# Side-chain recognition between a minibinder and an Imm33 domain protein

The target was an immunity protein Imm33 domain-containing protein.

Target sequence: MQKHYKLNHKELADLASGRGLCVTTDKIVVDGAPVGYMVREEPEDDQDSGWRFFAGDEDDKYIDNPKNFSLLDLNVLANYDQSIVPFIDAPVGAAFDKVEGEFYDASDEAGE

Starting minibinder sequence: SLANELFFRWIEMIEMLEEIDELYEENPELYEELAEKFDETFGEAEQVIVENGFITMDVLMDFYEIALEIYRKVMEIKRRQ

The two are predicted to dock like this:
Amino acid sequence: MQKHYKLNHKELADLASGRGLCVTTDKIVVDGAPVGYMVREEPEDDQDSGWRFFAGDEDDKYIDNPKNFSLLDLNVLANYDQSIVPFIDAPVGAAFDKVEGEFYDASDEAGE
Amino acid sequence: SLANELFFRWIEMIEMLEEIDELYEENPELYEELAEKFDETFGEAEQVIVENGFITMDVLMDFYEIALEIYRKVMEIKRRQ
Repeated sequence: MQKHYKLNHKELADLASGRGLCVTTDKIVVDGAPVGYMVREEPEDDQDSGWRFFAGDEDDKYIDNPKNFSLLDLNVLANYDQSIVPFIDAPVGAAFDKVEGEFYDASDEAGE
Repeated sequence: SLANELFFRWIEMIEMLEEIDELYEENPELYEELAEKFDETFGEAEQVIVENGFITMDVLMDFYEIALEIYRKVMEIKRRQ
């Protein structure tokens, strides 16, 4: 069995390599929006970094539709939006909200 | 959250693959065709991530439905043994 996924790092900088997979809304990876909110939830398994990323303008209907989400390697997302890099080693339960272009700790408001 | 549902489907496919591999190792002749079809399906999903950098839920679910159908056939064979 071949390794089940491997990124072509010739096209990617090593910003967050080896930290596993994450989930984003498609506003980021399909529509091109920058990350506006991020939360580190309990990982589902050893491939899961626990990180979930949102553009920040998703309404409840958007978030309630699982078809609006994508799976990818954390380093791929970091190459797409380098602003997440200083925060990606934060512990499970951490959350950050972008206000006027800067991320602030929102962990007290993270989901249940 | 619903973000976690995408991860659950991915992990479920991995768990199906692992179980099918175990059955194949125990009785290759019985499971070879279905194990190969499952491996091809899962490999195609992996190739989407490799080539595009991400896999959307829509595309993942297309592969998941095929994988689940194969898995059910494997489990039917196992039940009859």

All structures and outcomes described here were predicted computationally and were not tested by experiment.

## The binding face of helix 1

The first mutant combined L2P and F7M in the binder's first helix. L2 had rested against target D64, N65, P66 and F69, and F7 against target L21, V23, E44, D48 and L71. The calculation strongly favored the pair, which became the best design so far. P2 gave up target N65, while M7 kept the ring's partners and added C22. Flexible methionine may have fitted this largely nonpolar patch better, and proline often suits a helix's first turn, but their contributions were not separated.

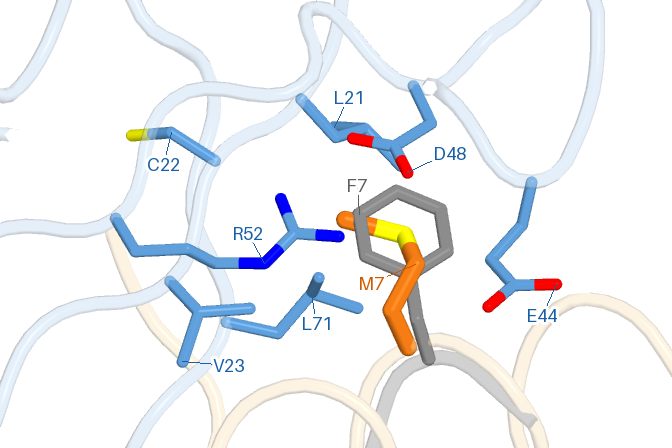
F7M, with the old side chain gray, the new one orange, and target residues including L21, C22, V23 and L71 blue. Dashes in these pictures mark polar contacts in a single prediction; some don't hold up in repeat predictions, and the text doesn't count them.

M7F restored the ring in that patch, while I11N replaced an isoleucine lying against target E44 and D45. This mutant was disfavored. N11 hydrogen-bonded to target D45 and Q47, but the binder shifted and the C22 contact disappeared. The new polar bonds apparently did not repay the disturbed packing.

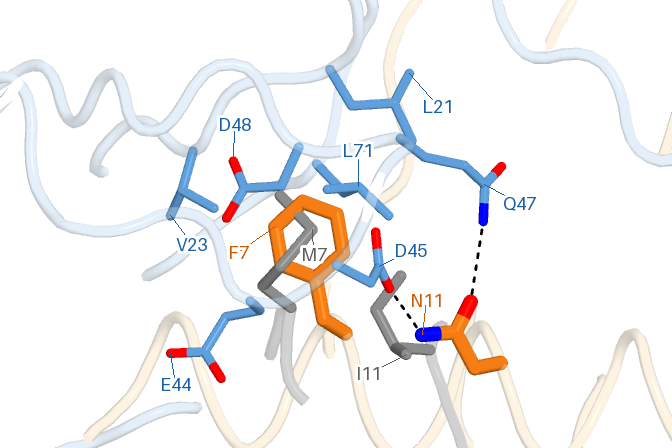
M7F and I11N near target L21, V23, E44, D45 and Q47.

Next came W10Y and T56S. Binder W10 had covered target L21 and L71, and the loop residue T56 had grazed target D26, V30, F69 and S70. The calculation disfavored the combination. Y10 kept both leucines as partners, whereas S56 no longer reached D26 or V30. Either smaller side chain may have buried less nonpolar surface.

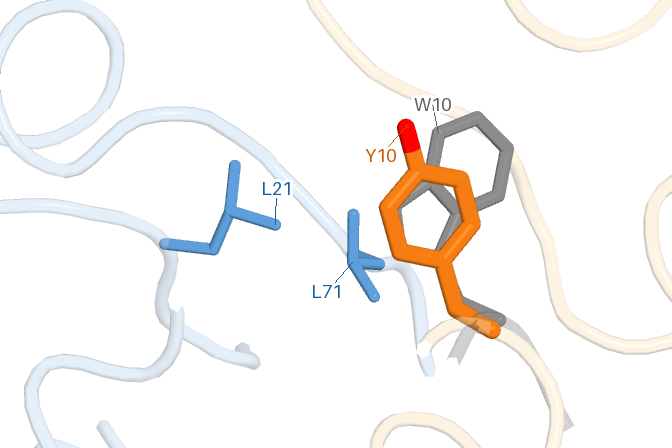
W10Y beside target L21 and L71.

## The loop and the neighboring helices

A3S altered a binder alanine nestled against target V23, R52 and F69. Its companion, I55K, altered a loop residue that lay against target L71 and shared a backbone hydrogen bond with it. The mutant was strongly disfavored and could not be placed reliably on the target. Putting polar groups where nonpolar ones had packed was a plausible cause at either site.

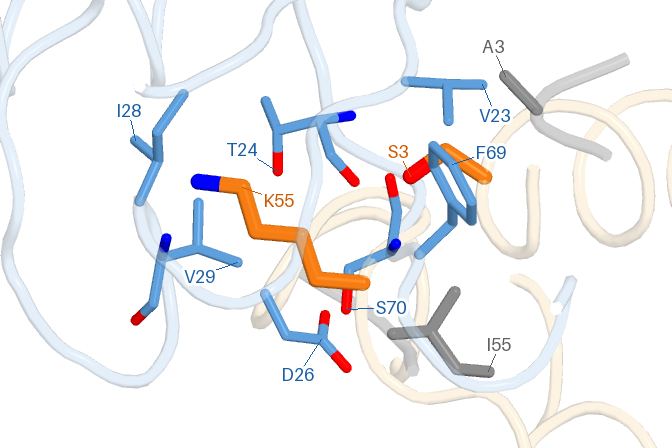
A3S and I55K, laid onto the earlier design's pose, near target V23, D26, V29 and F69.

G53I and D58R followed. Binder G53 had only skirted target L72 and V76, while D58 in helix 3 had formed a salt bridge with target K67. The calculation strongly disfavored the pair and gave no dependable binding arrangement. Isoleucine may have strained a loop shaped around glycine, and arginine would have brought a positive charge toward the lysine.

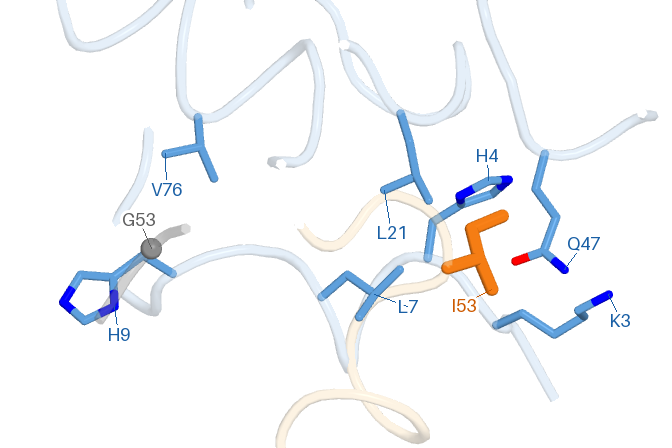
G53I, overlaid on the earlier design's pose, with target residues including L7, H9 and V76.

## Polar contacts around the interface

Binder E5, which leaned on target P66, and D58, the partner of target K67, were changed by E5S and D58E. The calculation was indifferent, and neither substitution was kept. Neither new residue held a persistent target contact, suggesting that the original interactions, including the salt bridge, were dispensable.

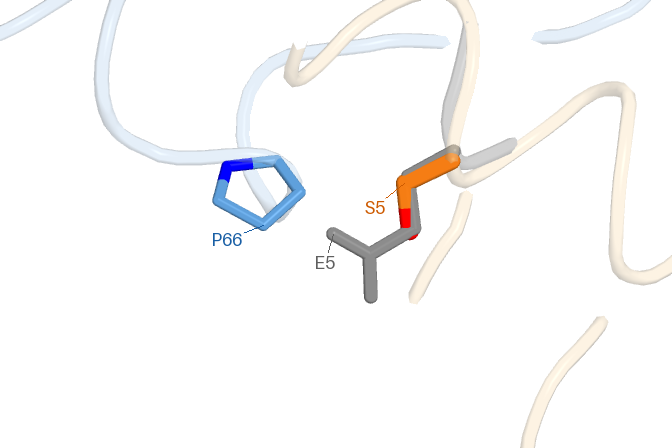
E5S beside target P66.

N4D replaced a binder asparagine hydrogen-bonded to target E41 and R52, and V50L a helix 2 valine that brushed target K6 and L7. The mutant came out about level with the best design so far and was set aside. D4 formed a salt bridge with R52 but sat near target E41 and E44, so attraction and repulsion may have cancelled. L50 reached target H9.

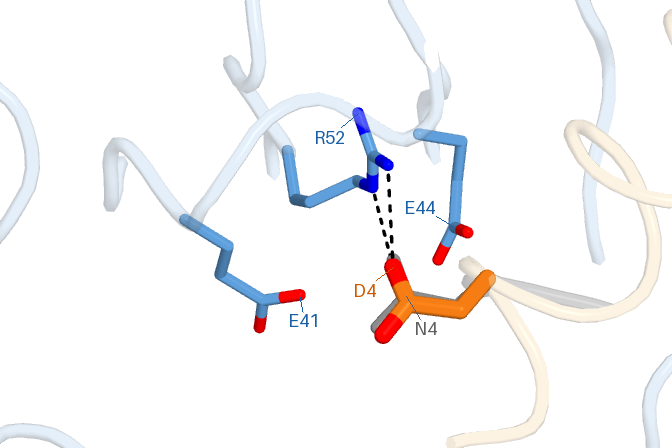
N4D among target E41, E44 and R52.

## Helix and loop positions along the target's strands

L6P and I14N both fell in helix 1, where L6 had contacted target V23, F69, S70 and L71, and I14 had just reached target Q47. The pair was neither favored nor disfavored and was not carried forward. P6 retained only F69, while N14 met target H4 and hydrogen-bonded to the backbone of Y5. Either the leucine's broad contact mattered little, or gains elsewhere offset its loss.

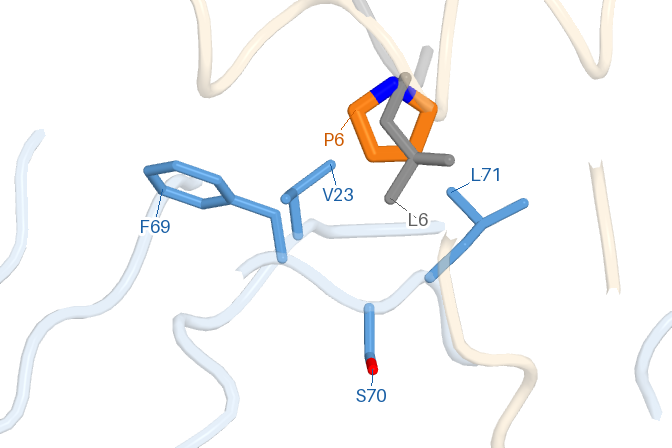
L6P against target V23, F69, S70 and L71.

E46Y and T56V changed two lightly engaged binder residues, E46 near target K6 and T56 near target D26, V30, F69 and S70. The calculation disfavored this mutant by a wide margin. Y46 found no lasting partner, and V56 kept its faint contacts except that with V30. These small differences did not explain so large an effect.

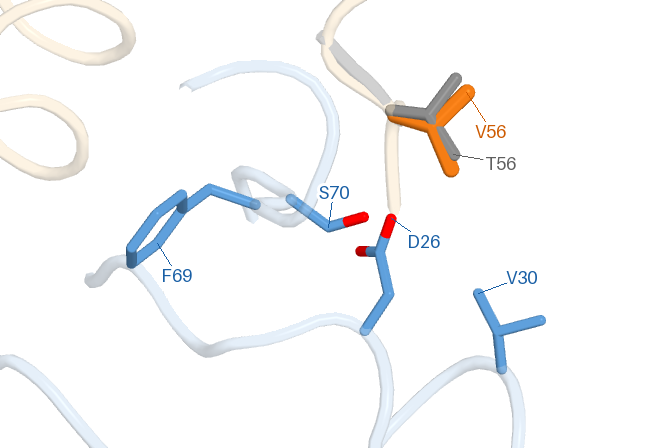
T56V near target D26, V30, F69 and S70.

E51Y, at a helix 2 position without a regular target partner, was paired with G53F, at the loop glycine bordering target L72 and V76. The result was disfavored. Y51 remained unengaged and F53 only skimmed the same residues, although binder W10 and V48 gained contacts. As with G53I, the loop may have missed the conformational freedom of glycine.

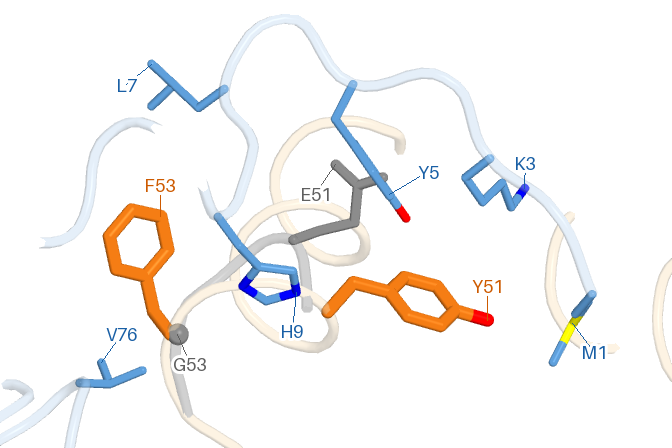
E51Y and G53F with target residues including Y5, L7, H9 and V76.

L6F enlarged the binder side chain lying across target V23, F69, S70 and L71, while D58R reversed the charge facing target K67. The calculation disfavored them. F6 lost V23, and R58 still touched K67 but without a salt bridge. Since that bridge had seemed expendable with D58E, charge repulsion or a poorly fitting ring was the likelier cause.

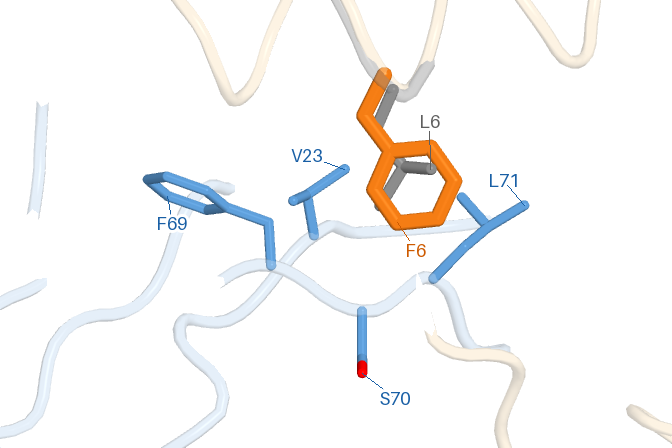
L6F beside target V23, F69, S70 and L71.

A3H put a ring where the binder's alanine met target V23, R52 and F69, and E51L replaced the unengaged glutamate. This mutant was disfavored relative to the best design so far. H3 hydrogen-bonded to target E41 but left V23, while binder P2 lost target F69 and binder M7 lost target C22. The larger residue may have kept helix 1 from seating closely.

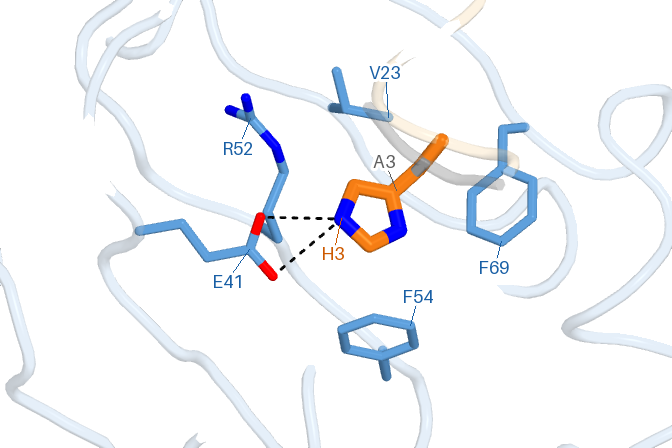
A3H among target V23, E41, R52, F54 and F69.

## Helix 1 between target E44 and F69

L6P was tried again, now with F8R. Binder L6 had spanned target V23, F69, S70 and L71, whereas F8 had made only glancing contact with target E44. The calculation favored this mutant, making it the best design so far. P6 again kept only F69, and R8 formed a salt bridge with E44. Because L6P had made no net difference alongside I14N, the charge pair was a plausible contributor, although F8R was never tested alone.

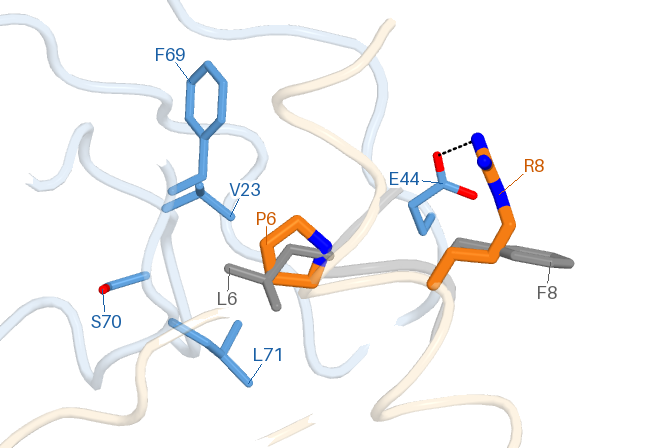
L6P and F8R with target V23, E44, F69, S70 and L71.

In that design, binder N4 hydrogen-bonded to target R52 and P6 rested on target F69. N4Q and P6W enlarged both and were strongly disfavored. Q4 added hydrogen bonds to target E44 and the E42 backbone, and W6 bonded to the backbones of target P66 and F69. However, binder P2 lost target D64 and P66, and binder E5 also lost P66. The added bulk may have pried the start of the helix away.

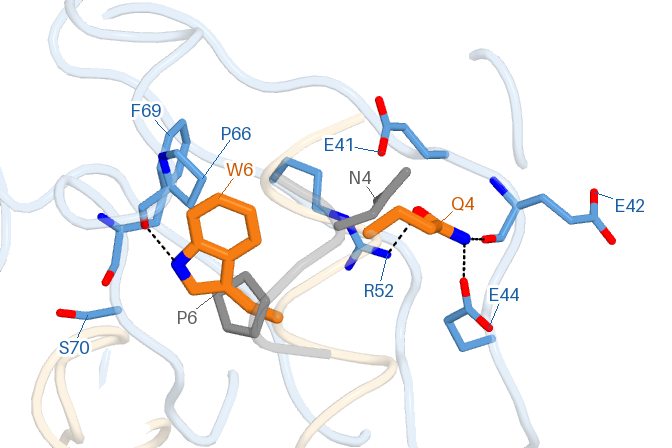
N4Q and P6W near target E42, E44, R52, P66 and F69.

P6V replaced the same proline beside target F69, and E51T changed a binder residue that now made a backbone hydrogen bond with target H9. The calculation disfavored the pair. V6 touched target L71 instead of F69, and T51 lost the bond. Both β-branched residues are relatively poor helix formers, which may have added to the cost.

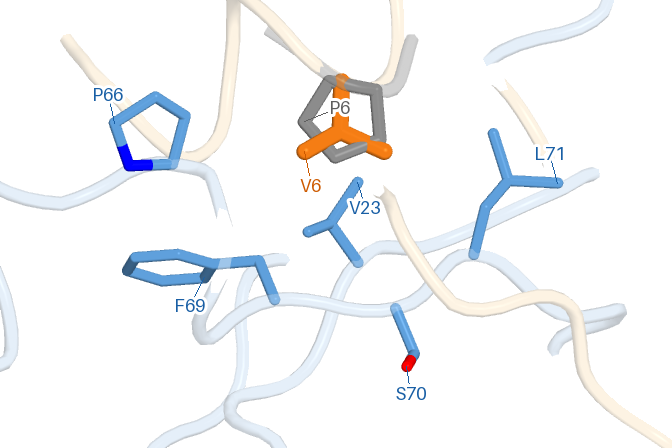
P6V near target V23, P66, F69, S70 and L71.

## The loop beside target V29 and V30

I14R changed a binder residue at the fringe of target Q47, and F54L changed the binder's loop phenylalanine, set among target Y5, V29, V30 and L72. The mutant was disfavored. R14 hydrogen-bonded to Q47, while L54 gained target L7 but lost V30 and L72. Leucine probably covered this hydrophobic patch less well than the ring, and the new bond seemingly did not compensate.

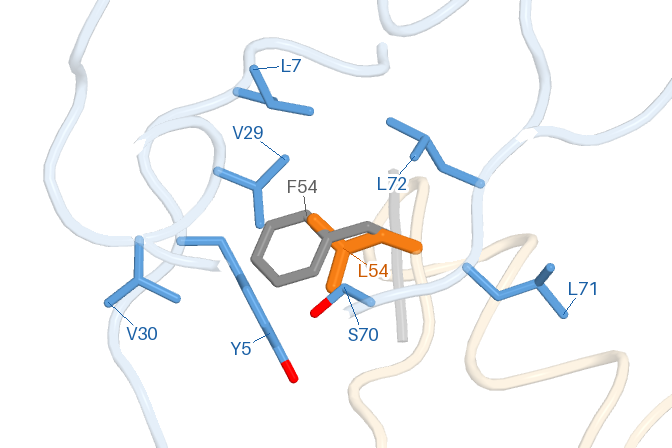
F54L among target Y5, L7, V29, V30 and L72.

## The whole interface

The best design overall carried L2P, L6P, F7M and F8R, and the calculation strongly favored it over the start.

Final minibinder sequence: SPANEPMRRWIEMIEMLEEIDELYEENPELYEELAEKFDETFGEAEQVIVENGFITMDVLMDFYEIALEIYRKVMEIKRRQ

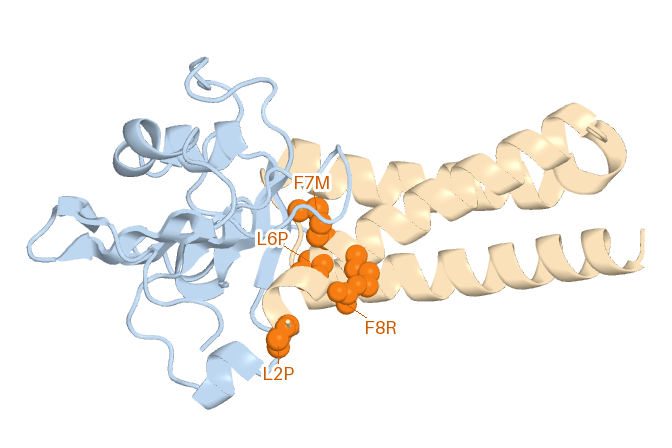
The final complex, with the target pale blue, the binder pale orange and the side chains that differ from the start as orange spheres.

The predictions favored a binder that met the target's strands with helix 1 and the loop before helix 3. In the helix, they favored compact residues, P2, A3 and P6, around target P66 and F69. Beyond these came a flexible nonpolar M7 against target L21, C22, V23 and L71, a positive R8 opposite target E44, and a large aromatic W10 on target L71. In the loop, they favored aromatic F54 against target V29, V30 and L72, with glycine at 53 and threonine at 56. Nonpolar I55 and M57 completed the binder's contact through backbone hydrogen bonds to target L71 and F69.

Disfavored mutants carried polar or larger residues at binder position 3, aromatic rings or valine at 6, bulk at 53, or positive charge at 55 or 58. Because substitutions came in pairs, each of these cautions remained an inference. Overall, the predictions favored preserving close nonpolar packing over adding hydrogen bonds at its expense.